Side-chain changes in a minibinder against an addiction module antidote protein

The site on this addiction module antidote protein mixes two kinds of chemistry. Its helices carry leucine and methionine among many acidic residues, next to a proline-rich loop. A binder has to cover the nonpolar surface while leaving nearby charges with a partner or access to water.

Target sequence: MKEEPSKPPRDRSHDEAMAELYRDDPALALELINNILVDGDHGELLAVLRQLTRAFGGVPAVAQAAKLNPTQLYRTLSPEGNPSLSTLTAILDAMGLRLAVEPRQPERPFPAPAA

Starting design, a helical minibinder of 72 residues: MSKEELRKLVNKIAREIVREDGRFAKIWEYLKKNPAEIRYMMLRILRSGSIEEAKERLRKFFEKQLEYFEKQ

Folding the sequences together gives this model.
Amino acid sequence: MKEEPSKPPRDRSHDEAMAELYRDDPALALELINNILVDGDHGELLAVLRQLTRAFGGVPAVAQAAKLNPTQLYRTLSPEGNPSLSTLTAILDAMGLRLAVEPRQPERPFPAPAA
Amino acid sequence: MSKEELRKLVNKIAREIVREDGRFAKIWEYLKKNPAEIRYMMLRILRSGSIEEAKERLRKFFEKQLEYFEKQ
């Protein structure tokens, strides 16, 4: 064999590395997901949610905490997934996070005045 | 700093890191294709006080990725 069988698939080993980083620095993980919510795309959000799910004990643990079917959670977090708002909030709540809205310009009240 | 400017800086620093240690070439090829990891690198740059600090943080990130890649 040209490669040793002990090497993992690339995607899984990188997700494990990211999960370790998130566990070691939860404030950074929070800032990352908020940064993605501001101007990231759907795939970035799903990828970070998968990595955070791994950090919080994997699909079984997060599904239990979120009161979701584990098979559905796995499917929801796949690249083809499209979580509803209620599903997203349940996943985030299981991780100790909540969604909030902020003005696009931090020192302007809602709604923001025109310049 | 704009997102485009941050992306260019990530690329520049990553290429320097790979140039200095070729073991990171495969890591960078993976990271280039993965938006969440690129986003992480952008954030590390934003939270650094200098280019030198950012580069050191990104080198440690590359080392962690390599460690996991080789461990399994």

All structures and changes in binding were computed predictions, and none was measured. Each variant was built on the current lead, initially the starting design, and compared with it. Mutations always refer to the binder.

1. K71A removed a helix 4 lysine that had no stable contact with the target. Predicted affinity was essentially unchanged, and the mutation was not kept. The alanine also stayed clear of the target, which probably explains the result, although binder A36 picked up a contact with target A47.

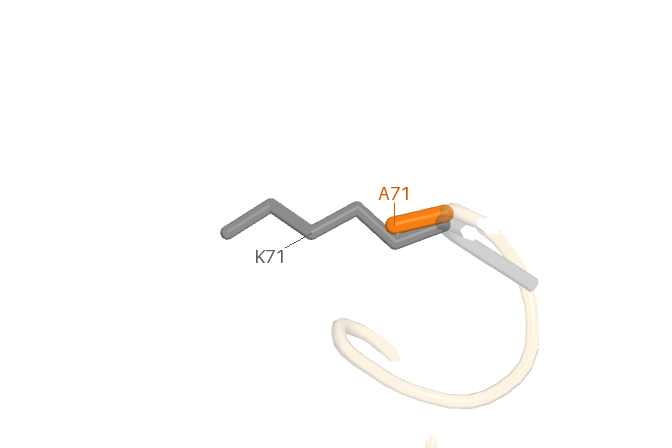
K71A, with the old side chain in gray and the new one in orange; target residues, blue in close-ups, are too distant to appear here. Dashes in these pictures mark polar contacts in a single prediction; the discussion ignores those that don't recur across predictions.

2. E37K reversed the charge of a helix 3 glutamate that lay against target M18, hydrogen-bonded to Q51 and sat near the like-charged D15. The variant came out behind in the prediction and was dropped. The lysine touched target H14 and M18 and hydrogen-bonded to H14 in place of Q51. A long cationic side chain may fit poorly here, even though it removes the repulsion with D15.

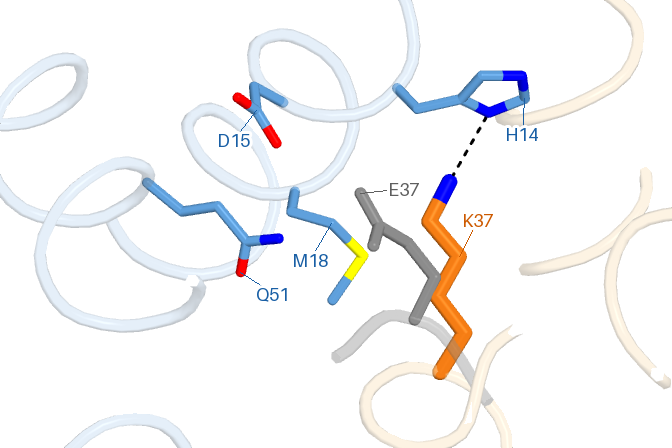
E37K beside target H14, D15, M18 and Q51.

3. A36G/L43I/R47M altered helix 3. Binder A36 had grazed target L32, E44, A47 and V48, L43 had rested on L28, E31 and L32, and R47 had touched L28 and paired with E31. The predicted loss was large, and the variant was discarded. It could not be placed reliably on the target. Glycine and a branched isoleucine may have weakened the helix, and methionine cannot form a salt bridge, but these effects were not separated.

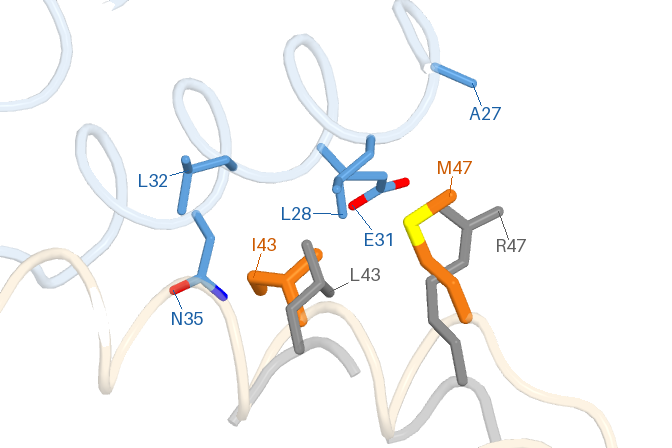
L43I and R47M with target A27, L28, E31, L32 and N35.

4. Y40F took the hydroxyl off a helix 3 tyrosine lying against target M18, L21 and L28. The mutation was expected to enhance affinity, and the variant became the current lead. The phenylalanine contacted target M18, Y22, L28 and L32, while binder Y30 and E37 gained hydrogen bonds to target D11 and H14, respectively. This largely nonpolar patch probably suits a ring with no polar group to bury.

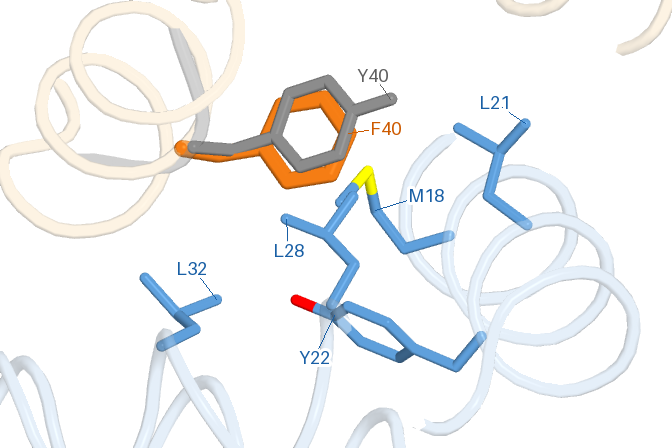
Y40F among target M18, L21, Y22, L28 and L32.

5. E37R/K64R/F69K placed new basic side chains in helices 3 and 4. Binder E37 had contacted target H14, M18 and Q51, K64 had touched L21 and formed a salt bridge with E20, and F69 had leaned on R10, S13 and H14. This variant came out far behind in the prediction and was set aside. No dependable binding geometry emerged, so contacts could not explain the result, though arginine at 37 may have shared the earlier lysine's difficulty.

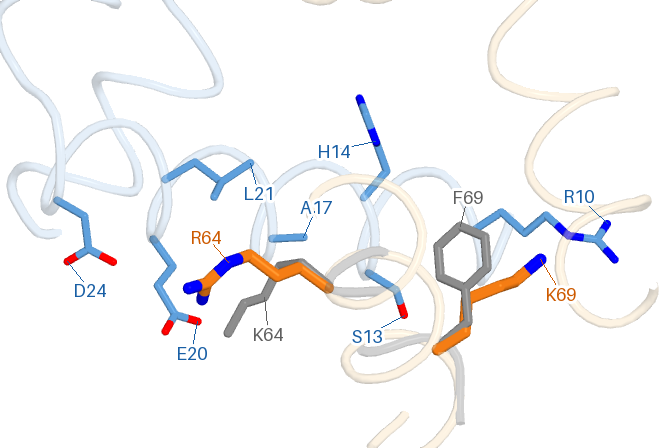
K64R and F69K, laid onto the earlier design's pose, near target R10, S13, H14, E20 and L21.

6. Y30G removed a helix 2 tyrosine that covered target R10, D11 and H14 and hydrogen-bonded to D11. A predicted loss followed, so the tyrosine stayed. Glycine made no lasting contact with the target. The missing ring and hydrogen bond were the likely cost, perhaps along with a more flexible helix.

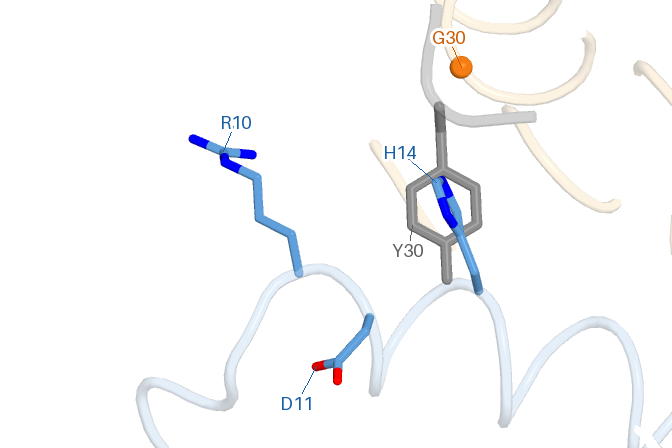
Y30G opposite target R10, D11 and H14.

7. F69A trimmed the helix 4 ring that lay against target R10, S13 and H14. The variant came out ahead in the prediction and became the current lead. The alanine touched target P9, binder R23 gained a backbone hydrogen bond to target S6, and binder K26 met target K7 and P8 while escaping the like charge of R10. Binder Y30 gave up some packing. The smaller residue plausibly let the target's loop settle along the binder.

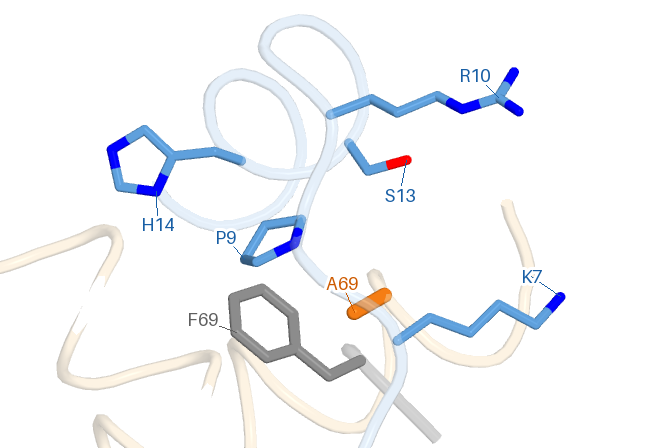
F69A with target K7, P9, R10, S13 and H14.

8. Q65R replaced a helix 4 glutamine that hydrogen-bonded to target H14. It was expected to reduce affinity and was not carried forward. Arginine kept that bond and added packing against target H14 and M18, but binder R23, K26 and E37 lost interactions with target S6, K7 and H14, respectively. Its length or charge may have disturbed the surrounding interface.

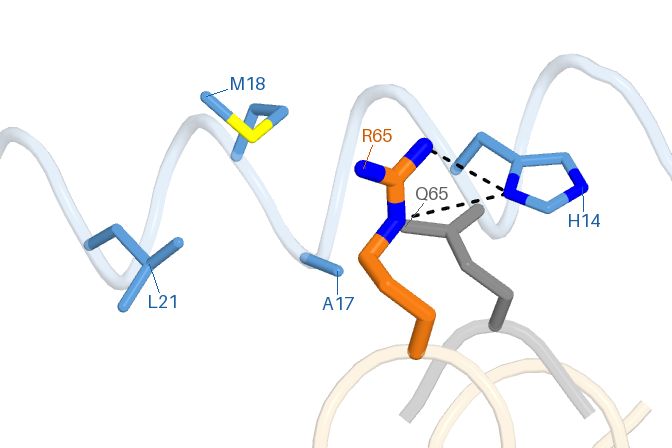
Q65R near target H14, A17, M18 and L21.

9. Y30D/E37Q/R44E changed helices 2 and 3. Binder Y30 had contacted target P9, D11 and H14, E37 had engaged H14, M18 and Q51, and R44 had rested on L28. The result was a large predicted loss, leaving the current lead in place. The aspartate formed a salt bridge with target R10, the glutamine retained only M18, and the new glutamate had no steady partner. The binder shifted and lost contacts with target S6, K7 and P8, which may have outweighed the new ion pair. No single mutation could be blamed.

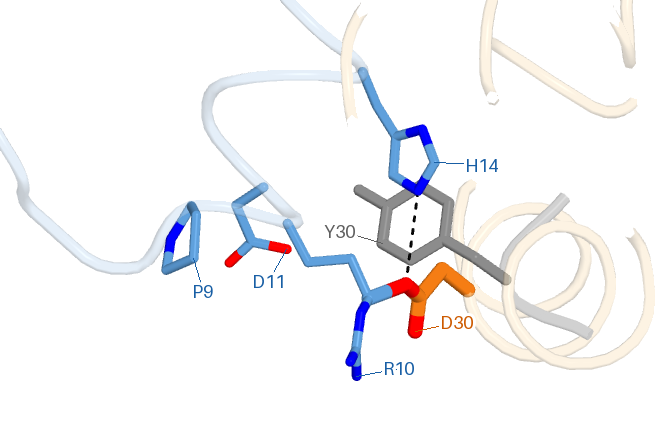
Y30D beside target P9, R10, D11 and H14.

10. L31V/E37A/Q72A shortened three side chains. Binder L31 in helix 2 had brushed target H14, E37 had hydrogen-bonded to H14 and Q51 and touched M18, and the terminal Q72 had hydrogen-bonded to S13 and the backbone of P8 and R10. A predicted gain made this variant the current lead. V31 had no steady contact, A37 only skimmed target H14, and A72 made a backbone hydrogen bond to target K7. Binder L43 and K64 gained packing with target L28 and A17, respectively. With several hydrogen bonds gone, the contacts did not readily explain the gain, and credit belonged to the set.

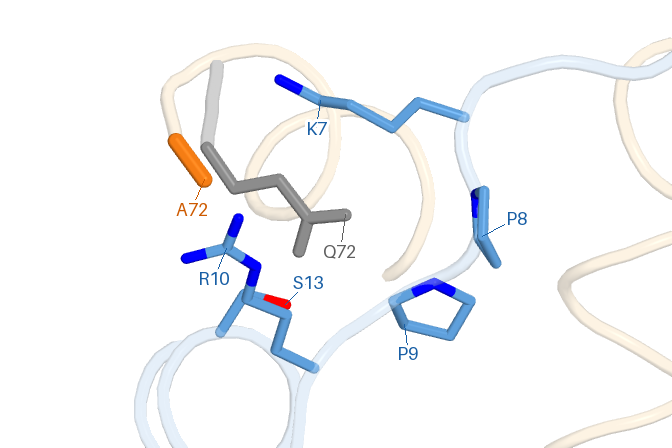
Q72A alongside target K7, P8, P9, R10 and S13.

11. P35R replaced a helix 3 proline that touched target E44. The prediction was about level, and proline was retained. Arginine kept that contact and added a salt bridge to target D41, while binder R44 and R47 paired with target D25. Such surface ion pairs may barely repay the cost of displacing water.

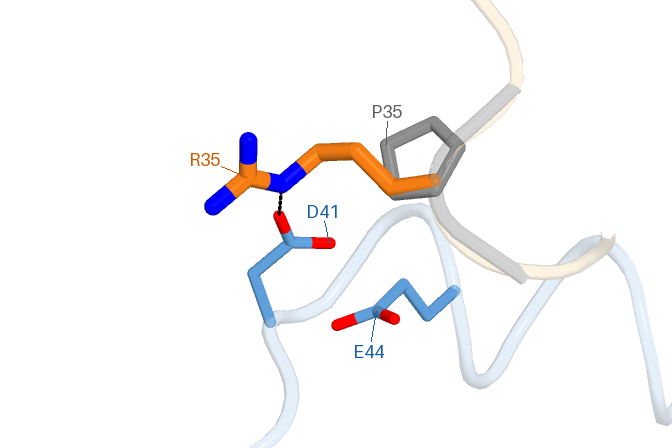
P35R with target D41 and E44.

12. L43Q put an amide where a helix 3 leucine met target L28, E31 and L32. The variant fell behind in the prediction and was dropped. Glutamine reached the same residues and hydrogen-bonded to E31 and the L28 backbone, but binder R39 lost its hold on target N35. The new bonds probably did not compensate for placing a polar group against two leucines.

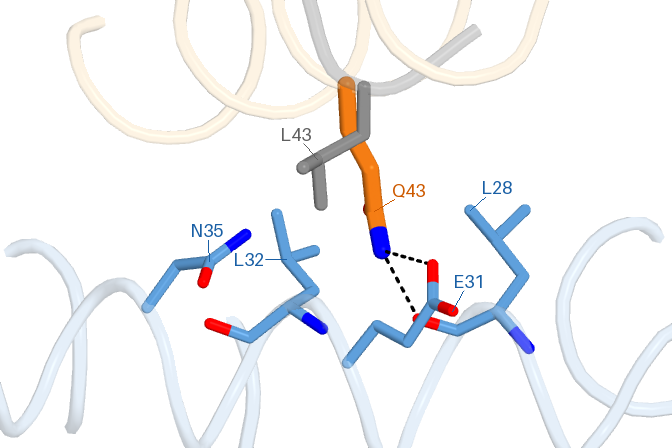
L43Q against target L28, E31, L32 and N35.

13. K26E/F40Y/Y68E added two acids and restored the hydroxyl at position 40. Binder K26 had touched target P8, F40 had sat among M18, L21, Y22, L28 and L32, and Y68 in helix 4 had lain along S13, E16, A17 and E20, hydrogen-bonding to E20. The combination was expected to reduce affinity sharply and was rejected. The binder moved, and although E26 paired with target R10, Y40 lacked the Y22 and L32 contacts and E68 no longer reached E20. Tyrosine had already fared worse at 40, and an acid near target E16 and E20 may have added to the penalty.

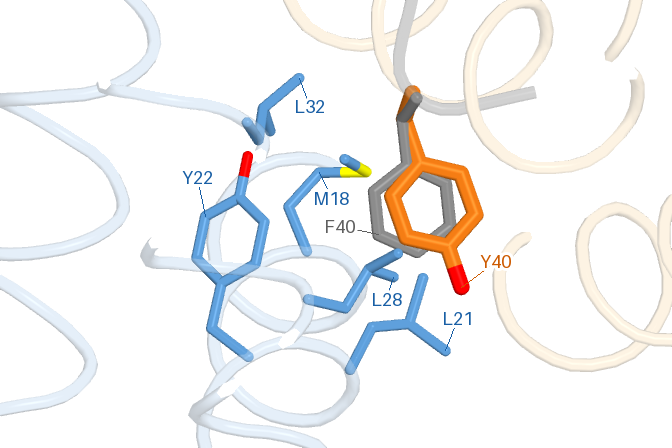
F40Y among target M18, L21, Y22, L28 and L32.

14. P35K exchanged the proline next to target E44 for lysine. Predicted affinity hardly moved, and the current lead stood. Like arginine, lysine touched E44 and formed a salt bridge with target D41, again suggesting that an extra charge pair was worth little here.

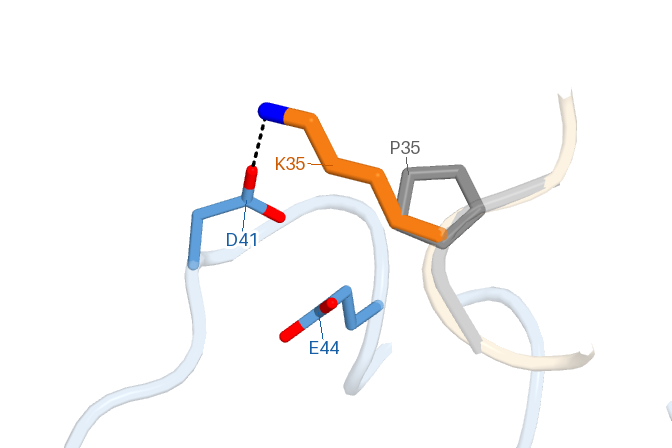
P35K with target D41 and E44.

15. K64N shortened the helix 4 lysine that ran across target A17, E20 and L21 and paired with E20. This brought a predicted loss, and the lysine was kept. Asparagine still touched A17 and L21 and hydrogen-bonded to E20 and the A17 backbone, but the salt bridge was gone and binder L43 lost packing with target L28. Lysine's reach and charge probably both suited this spot.

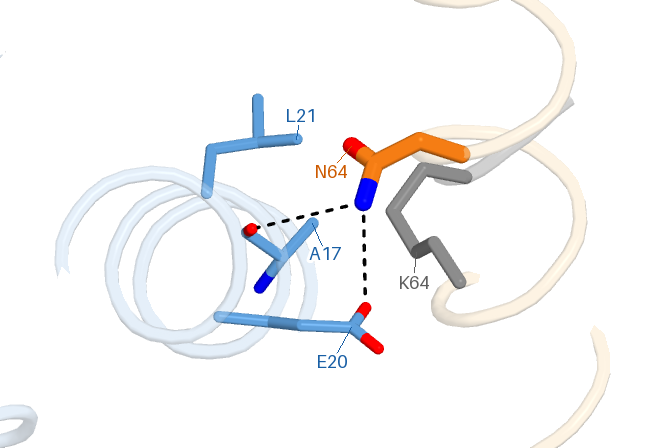
K64N beside target A17, E20 and L21.

16. R19K swapped basic residues at a helix 1 position with no persistent target contact. The prediction showed no appreciable difference, and the mutation was not adopted. Lysine also remained off the interface, so the conservative exchange presumably had little to affect.

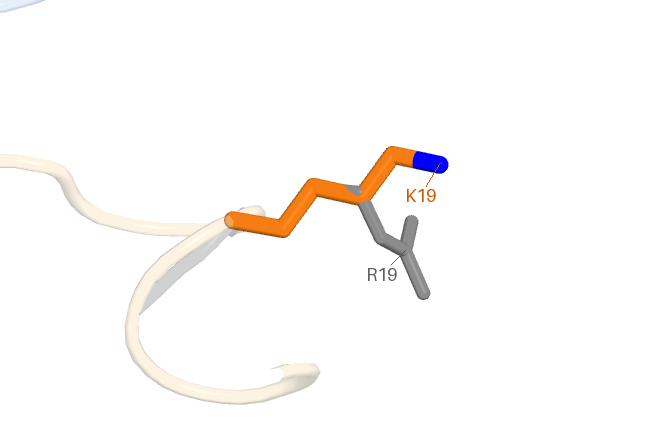
R19K, with no target residue near enough to draw.

17. Q65H put a ring in place of the glutamine bonded to target H14. The variant came out roughly even in the prediction, and glutamine stayed. Histidine preserved the hydrogen bond and lay against target H14, A17 and M18. Those additions may have been offset as binder I27 and Y30 left target P9 and binder K64 lost its salt bridge with target E20.

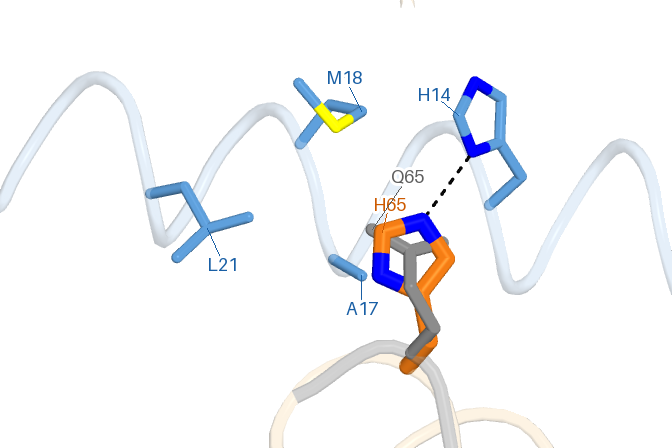
Q65H near target H14, A17, M18 and L21.

The best design overall was variant 10, which carried L31V/E37A/Y40F/F69A/Q72A relative to the start. It came out far ahead of the starting design in the prediction, and its interface was modelled with confidence.

Final sequence: MSKEELRKLVNKIAREIVREDGRFAKIWEYVKKNPAAIRFMMLRILRSGSIEEAKERLRKFFEKQLEYAEKA

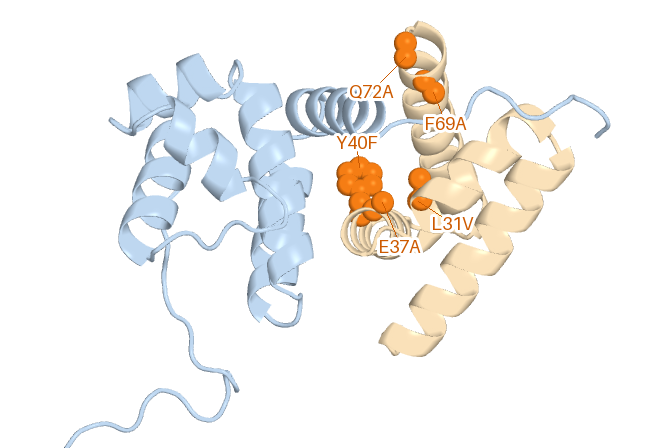
The final complex, with the target in pale blue, the binder in pale orange and the side chains changed by L31V/E37A/Y40F/F69A/Q72A as orange spheres.

Against this target, the predictions favored a nonpolar center on binder helix 3: phenylalanine at 40 against target M18, L21, Y22, L28 and L32, and leucine at 43 against L28 and L32. Binder F61, never varied, also covered M18 and L21. Around that center, they favored tyrosine at 30 beside target D11 and H14, and a long basic side chain, lysine, at 64 opposite target E20. Binder R39 paired with target D39 and E44, R47 paired with target E31, and Y68 lay along target S13 to E20, although none of these three was tested alone. Position 65 accepted glutamine or histidine as a partner for target H14. Alanine was preferred at 69, beside the target's loop, while smaller residues at 31, 37 and 72 were favored as a group.

The predictions argued against polar groups at binder positions 40 and 43, removal of the ring at 30, a short neutral residue at 64, and long cations at 37 or 65. Extra salt bridges from position 35 brought no predicted gain, and new hydrogen bonds did not make up for giving up the leucine at 43 or the lysine at 64.